Notebook: single mutations in a nanobody against a polymerase beta nucleotidyltransferase domain-containing protein

Target, a bacterial polymerase beta nucleotidyltransferase domain-containing protein: MNNQVRDRRREKFLNILQVNGVGLAYFLGSQKELGPARLRGETVEGKPDSDLDLGVVLLEHPLDYWEGQKLRQRLEEALAPLFAPLRLHLLLLEEENAHVQYAAIRGLQAYAVNEDFARRYRRRVLTLYGDWHSWWP
Binder, the starting nanobody (VHH): QVQLQESGGGLVQPGGSLRLSCAASGFTINNAVMRWYRQAPGEEREFVAFIVPRSGYTNYADSVKGRFTISRDNGKNTLYLQMNSLKPEDTAVYFCVAFFANGEESWGQGTQVTVSS

Predicted complex (target, then binder):
């Protein structure tokens, strides 16, 4: 029989993302390596005043900004216990500027609904980032 | 009360096909992450495929990609697994599983698939 205790933390992570319409997730920022470690059940030490940043891409991004912010808050609250004692900061990547989105795709991919979705997002970010660089040093 | 009932398993020759069904009651299938898992004797349970709520994006284990297709019929509240090009290593008990937003999960009782020459 499956030993749910061994896979419980990562399974909860995936379930919360999937049920809430997340298509892709990345750990990014200075503490990004601690995200996967916590999902494996490892004890970690983070910097006291630093966040663990998790960027997500929604399968269908809400047209209404406030609907997006309510979802962001709900996701952050649901996921936060999985990463304690690290403080989780959840980002809706499609609302962030090109620099943040580029940092995310160069970060650690934690989840993808499928590889086609991940590839399409990465291509979009590379295009967005390239356009930005052509106008801005 | 959440219930999942698998059916459609059986004995089939290598290269054959089977379609598994999972009738759901007590919830709307389109509101849960629906998954298939399988377990062969003496082995750990193995992920096979999932389909996410509403949008219906799917994913598969590498071992079944291209041969199996997960789908659902929201009108019948039923999940399916179409299994083509079956191999002896696909022999297992197949489980239908629902994962809910509140973190709960519900498992079916399983249906046996046996692929033998």

All structures and binding outcomes here are computed, not measured in a laboratory. Residues are numbered sequentially along each chain, so nanobody positions may differ from standard antibody schemes.

1. Mutation F50L, in CDR2 of the binder. The mutant is a poorer predicted binder than the starting nanobody, which remains the current lead. In the lead, Phe50 packs against target Val113. Leu50 is also hydrophobic but lacks the aromatic ring, and the model no longer places the mutant reliably on the target. With no dependable contacts to compare, the cause of the predicted loss stays open.

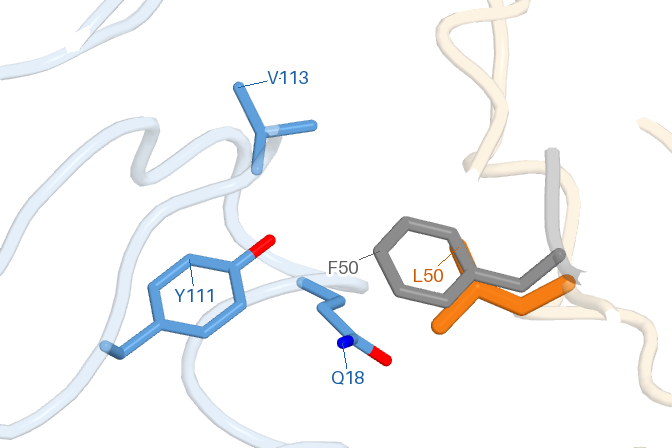
Close-up of F50L with target residues Gln18, Tyr111 and Val113; the old side chain is gray, the new one orange and the target's residues blue. Only one of the repeated predictions is pictured each time, with dashes for its possible hydrogen bonds; the text goes by what most predictions agree on, which may be fewer bonds.

2. Mutation A101E, in CDR3. Predicted binding is unchanged, and the current lead stays as it is. Ala101 is small and only just reaches target Val19. The longer Glu101 makes a fuller contact with that residue, yet no salt bridge appears for its new negative charge. A likely reading is that a charged side chain gains little from lying against a hydrophobic valine.

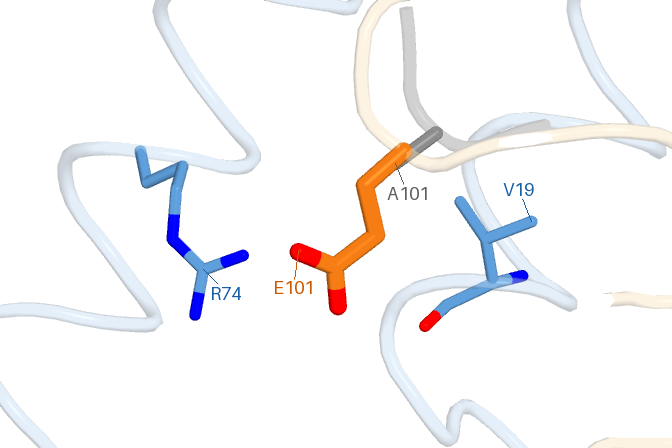
Close-up of A101E with target residues Val19 and Arg74.

3. Mutation F50N, again in CDR2. This mutant is predicted to bind about as well as the current lead, so it is not carried forward. Phe50's packing on target Val113 disappears, and the smaller, polar Asn50 only grazes Gln18. Other binder residues shift: Tyr37 gains a hydrogen bond to target Glu11, while Tyr57 gains packing on Asn114 and loses it on Phe117. These gains may offset the lost hydrophobic contact.

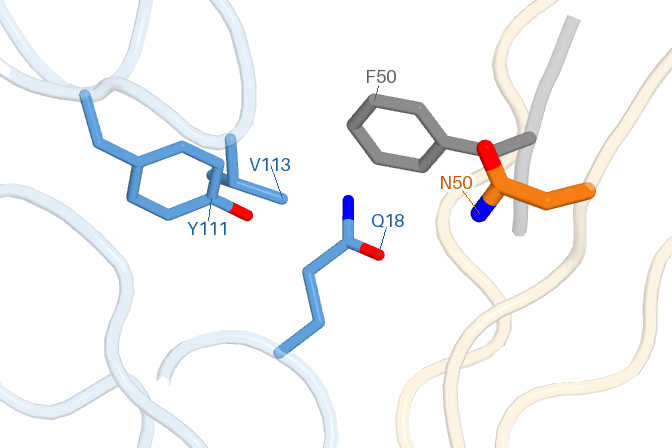
Close-up of F50N with target residues Gln18, Tyr111 and Val113.

4. Mutation F99I, in CDR3. Predicted binding is improved, and the mutant becomes the current lead. Phe99 packs on target Asn15 alone; Ile99 keeps that contact and adds Val19. Nearby, binder Glu105 gains a hydrogen bond to Asn15. The compact aliphatic side chain probably suits the hydrophobic valine better than the bulky ring does, though the new hydrogen bond may also contribute.

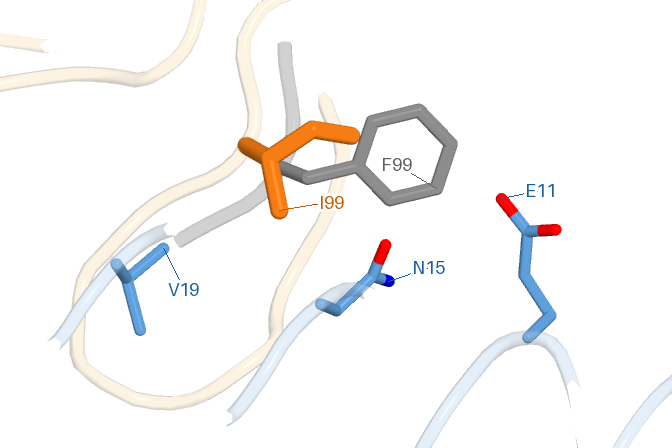
Close-up of F99I with target residues Glu11, Asn15 and Val19.

5. Mutation T58N, in CDR2. The mutation is predicted to weaken binding, and the current lead, carrying F99I, is kept. Thr58 holds target Asn114 through a hydrogen bond from its own backbone, not its side chain. In the mutant that bond is gone, and Asn58 makes only marginal contact with Val113 and Asn114. The loss of the backbone bond is a plausible reason for the poorer prediction: a polar replacement does not guarantee that the main chain stays in place.

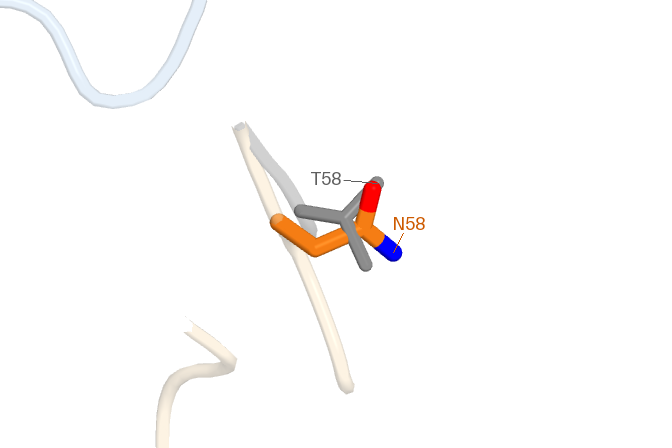
Close-up of T58N; no target residue is close enough to be drawn.

6. Mutation N59L, the next CDR2 position along. There is a large predicted loss of binding, and the current lead stands. The side chain of Asn59 hydrogen-bonds to the backbone of target Val113 and also packs on Val113 and Asn114. Leu59 is similar in size but cannot form a side-chain hydrogen bond, and the modelled complex loses its dependable placement. The missing polar group is the likeliest cause.

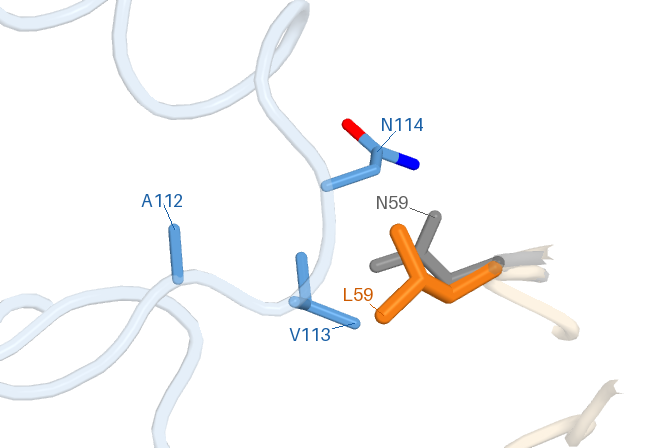
Close-up of N59L, with the mutant laid onto the earlier design's pose and target residues Ala112, Val113 and Asn114 drawn.

7. Mutation F50G, back in CDR2. Predicted binding is greatly reduced, so the current lead is unchanged. Phe50 covers target Val113, whereas glycine has no side chain with which to cover anything. The model finds no trustworthy arrangement for this mutant. Removing the whole side chain probably leaves this part of the interface too empty, and glycine may also loosen the loop.

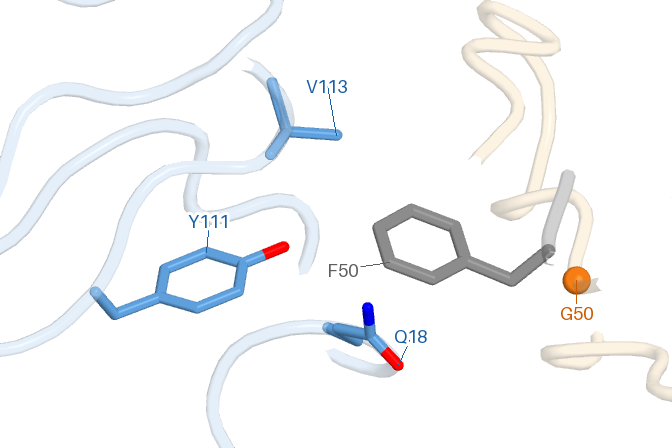
Close-up of F50G with target residues Gln18, Tyr111 and Val113.

8. Mutation Y57H, also in CDR2. Predicted binding is unchanged, and the current lead is retained. Tyr57 packs on target Leu59, Val113 and Phe117. His57 is smaller but still aromatic; it keeps the first two contacts and gives up Phe117. Meanwhile binder Arg35 gains packing on target Leu14. The retained contacts, together with this new one, may be enough to balance the loss.

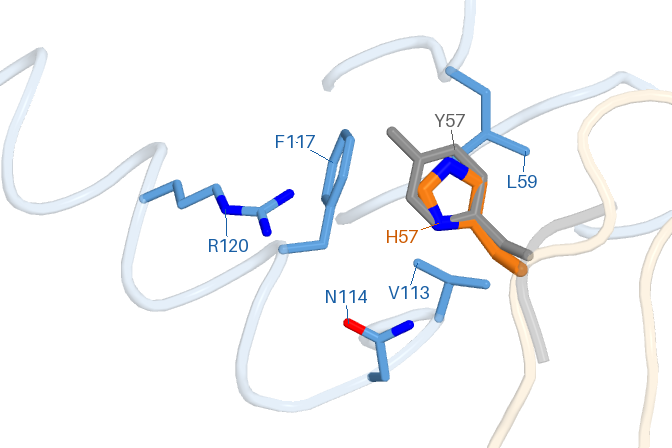
Close-up of Y57H with target residues Leu59, Val113, Asn114, Phe117 and Arg120.

9. Mutation F100L, in CDR3. The mutant is a better predicted binder and becomes the current lead, now carrying F99I/F100L. Phe100 lies at the edge of the interface, with no more than a marginal contact to target Val19, and Leu100 is in the same situation. Leucine is smaller and not aromatic, but the listed contacts do not explain the predicted gain.

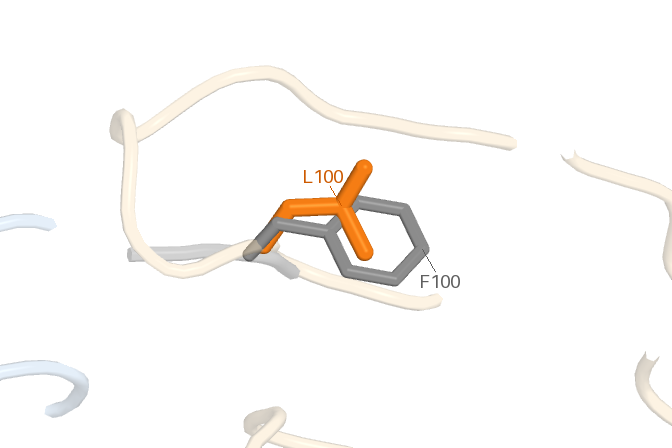
Close-up of F100L; no target residue is close enough to be drawn.

10. Mutation G103Y, in CDR3. There is a large predicted gain, and the current lead becomes F99I/F100L/G103Y. Gly103 offers no side chain and only skims target Asn15. Tyr103 packs on Lys12, Asn15, Ile16, Val19 and Ala78, and it hydrogen-bonds to Asn20; its backbone also bonds to Asn15. Beside it, binder Glu104 forms a salt bridge with Lys12, while Glu105 loses its hydrogen bond to Asn15. The likely reason is that a large aromatic side chain with a polar hydroxyl can use both the hydrophobic and the polar parts of this helical surface.

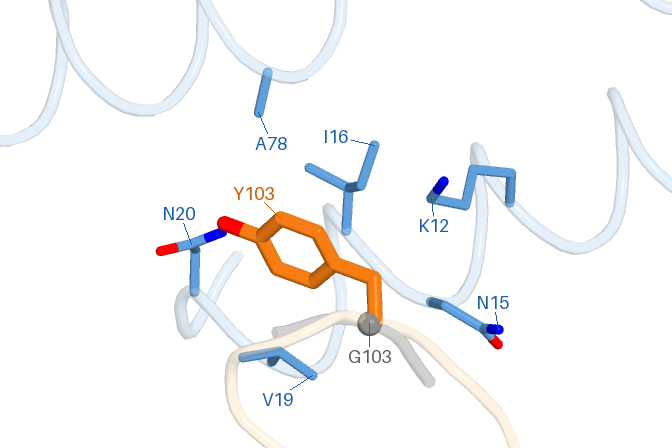
Close-up of G103Y with target residues Lys12, Asn15, Ile16, Val19, Asn20 and Ala78.

11. Mutation R35Y, in CDR1. Predicted binding falls sharply, and the current lead is kept. Arg35 hydrogen-bonds to target Asn15 and Gln18, two polar helix residues. Tyr35 can still form hydrogen bonds, but it is uncharged and has a rigid ring in place of arginine's long, flexible chain. The mutant has no reliably modelled pose, probably because tyrosine cannot stand in for arginine's paired polar contacts.

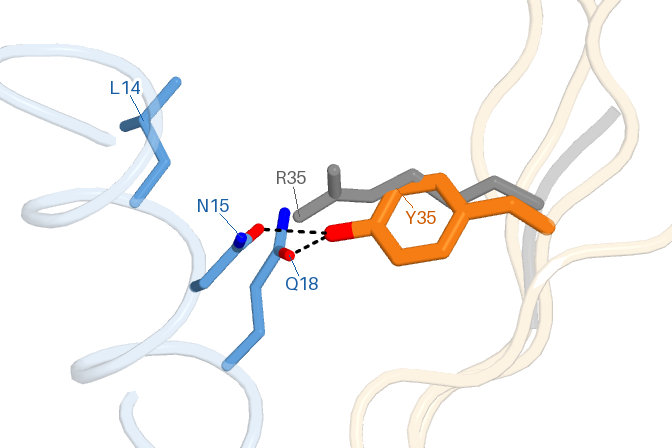
Close-up of R35Y with target residues Leu14, Asn15 and Gln18.

12. Mutation I99M, in CDR3. This is a poorer predicted binder than the current lead, which stays in place. Ile99 packs on target Asn15 and Val19; Met99 retains only Asn15. The disturbance spreads to binder Tyr103, which loses its packing on Lys12 and Ala78 and its backbone hydrogen bond to Asn15. Methionine is hydrophobic too, but its longer, more flexible chain probably fills this spot less well than branched isoleucine.

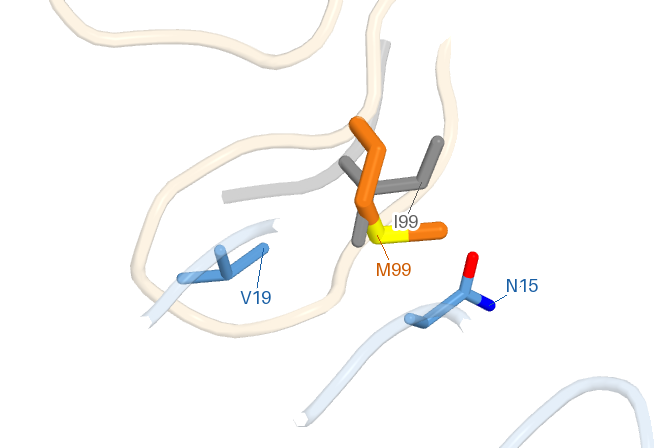
Close-up of I99M with target residues Asn15 and Val19.

13. Mutation F50Y, in CDR2. Predicted binding is unchanged, and the mutation is not carried forward. Phe50 packs on target Val113. Tyr50 keeps that contact, adds packing on Gln18, and forms hydrogen bonds to Gln18 and to the backbone of Val113. The extra bonds bring no predicted gain; the cost of taking polar groups out of water may cancel their benefit.

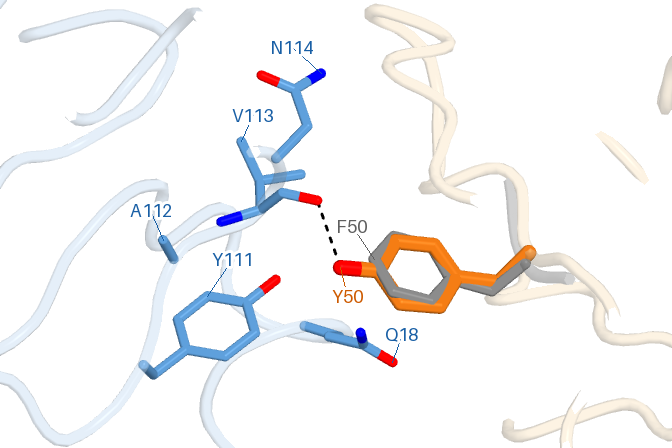
Close-up of F50Y with target residues Gln18, Tyr111, Ala112, Val113 and Asn114.

14. Mutation R35L, in CDR1. The mutation is predicted to weaken binding severely, and the current lead remains. Arg35's hydrogen bonds to target Asn15 and Gln18 cannot be made by leucine, which has neither charge nor a polar group. Once more the model yields no dependable pose. Leaving those two polar target residues without their partner is the probable reason.

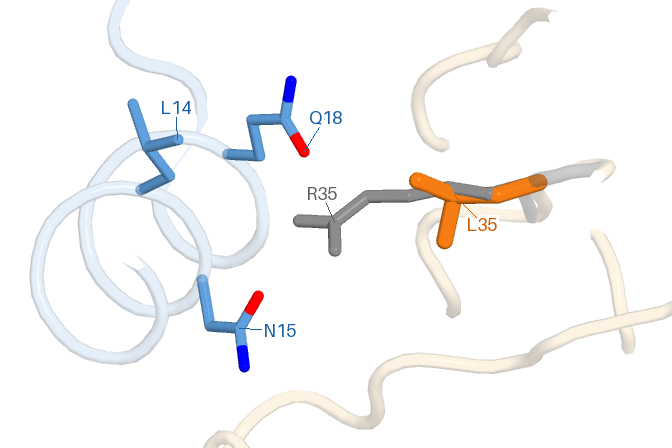
Close-up of R35L, with the mutant laid onto the earlier design's pose and target residues Leu14, Asn15 and Gln18 drawn.

15. Mutation L100T, in CDR3. Predicted binding is unchanged, so the current lead keeps Leu100. Both leucine and the smaller, more polar threonine touch target Val19 only marginally. With so little contact before or after, the side chain's polarity probably matters little here.

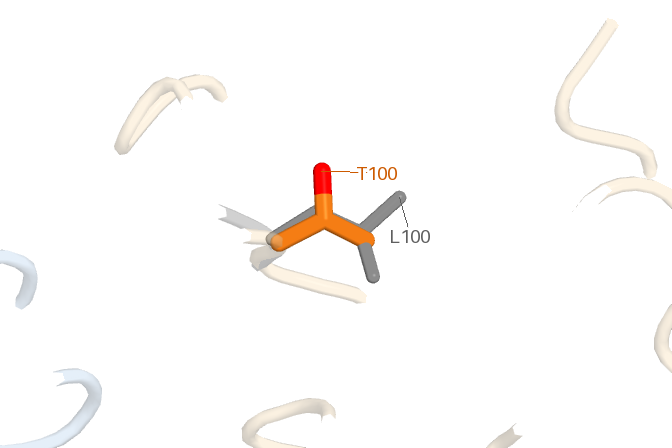
Close-up of L100T; no target residue is close enough to be drawn.

16. Mutation N59F, in CDR2. Predicted binding is reduced, and the current lead is kept. Asn59's hydrogen bond to the backbone of target Val113 is lost, as is its packing on Asn114. Phe59 packs on Leu59 and Val113 instead, but binder Tyr57 loses its contacts with Val113 and Phe117. Glu105 regains a hydrogen bond to Asn15, which does not make up the difference. Phenylalanine probably fails here because it adds bulk without replacing the polar bond.

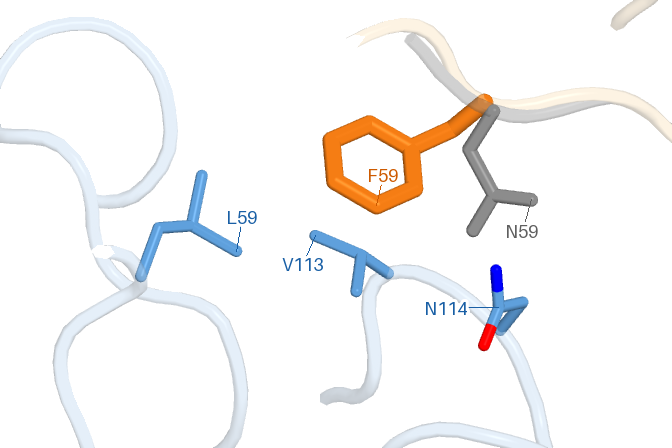
Close-up of N59F, with the old binder laid onto the new pose and target residues Leu59, Val113 and Asn114 drawn.

The best design overall carries F99I/F100L/G103Y, and its predicted binding is far better than that of the starting nanobody.

Final nanobody: QVQLQESGGGLVQPGGSLRLSCAASGFTINNAVMRWYRQAPGEEREFVAFIVPRSGYTNYADSVKGRFTISRDNGKNTLYLQMNSLKPEDTAVYFCVAILANYEESWGQGTQVTVSS

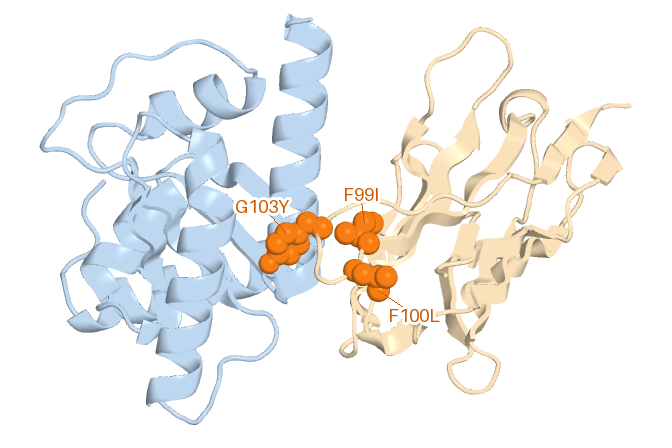
The whole final complex, with the target pale blue, the binder pale orange and the side chains that differ from the start shown as orange spheres.

What this target wants from a binder, as far as the predictions show, is a mix of precise polar contacts and well-fitted hydrophobic ones. At position 35 they favor arginine, facing target Asn15 and Gln18; tyrosine and leucine both fail badly. At 59 they favor asparagine, whose side chain bonds to the backbone of Val113; hydrophobic replacements, small or large, are best avoided. Thr58 is worth keeping for its backbone bond to Asn114.

In CDR3, position 99 favors a branched aliphatic residue against Asn15 and Val19, with isoleucine ahead of phenylalanine and methionine. Position 103 favors tyrosine over glycine, the largest single predicted gain, although the neighboring Glu104 salt bridge with Lys12 arrives with it. Leucine at 100 is preferred to phenylalanine for reasons the contacts do not show, and threonine does equally well.

Position 50 follows no simple rule: phenylalanine, tyrosine and asparagine are predicted to be equivalent, while leucine is worse and glycine much worse. Position 57 accepts tyrosine or histidine, both aromatic. Adding a negative charge at 101 brings nothing. One untested concern remains: binder Glu105 sits near target Glu11, a pairing of like charges that would be expected to repel.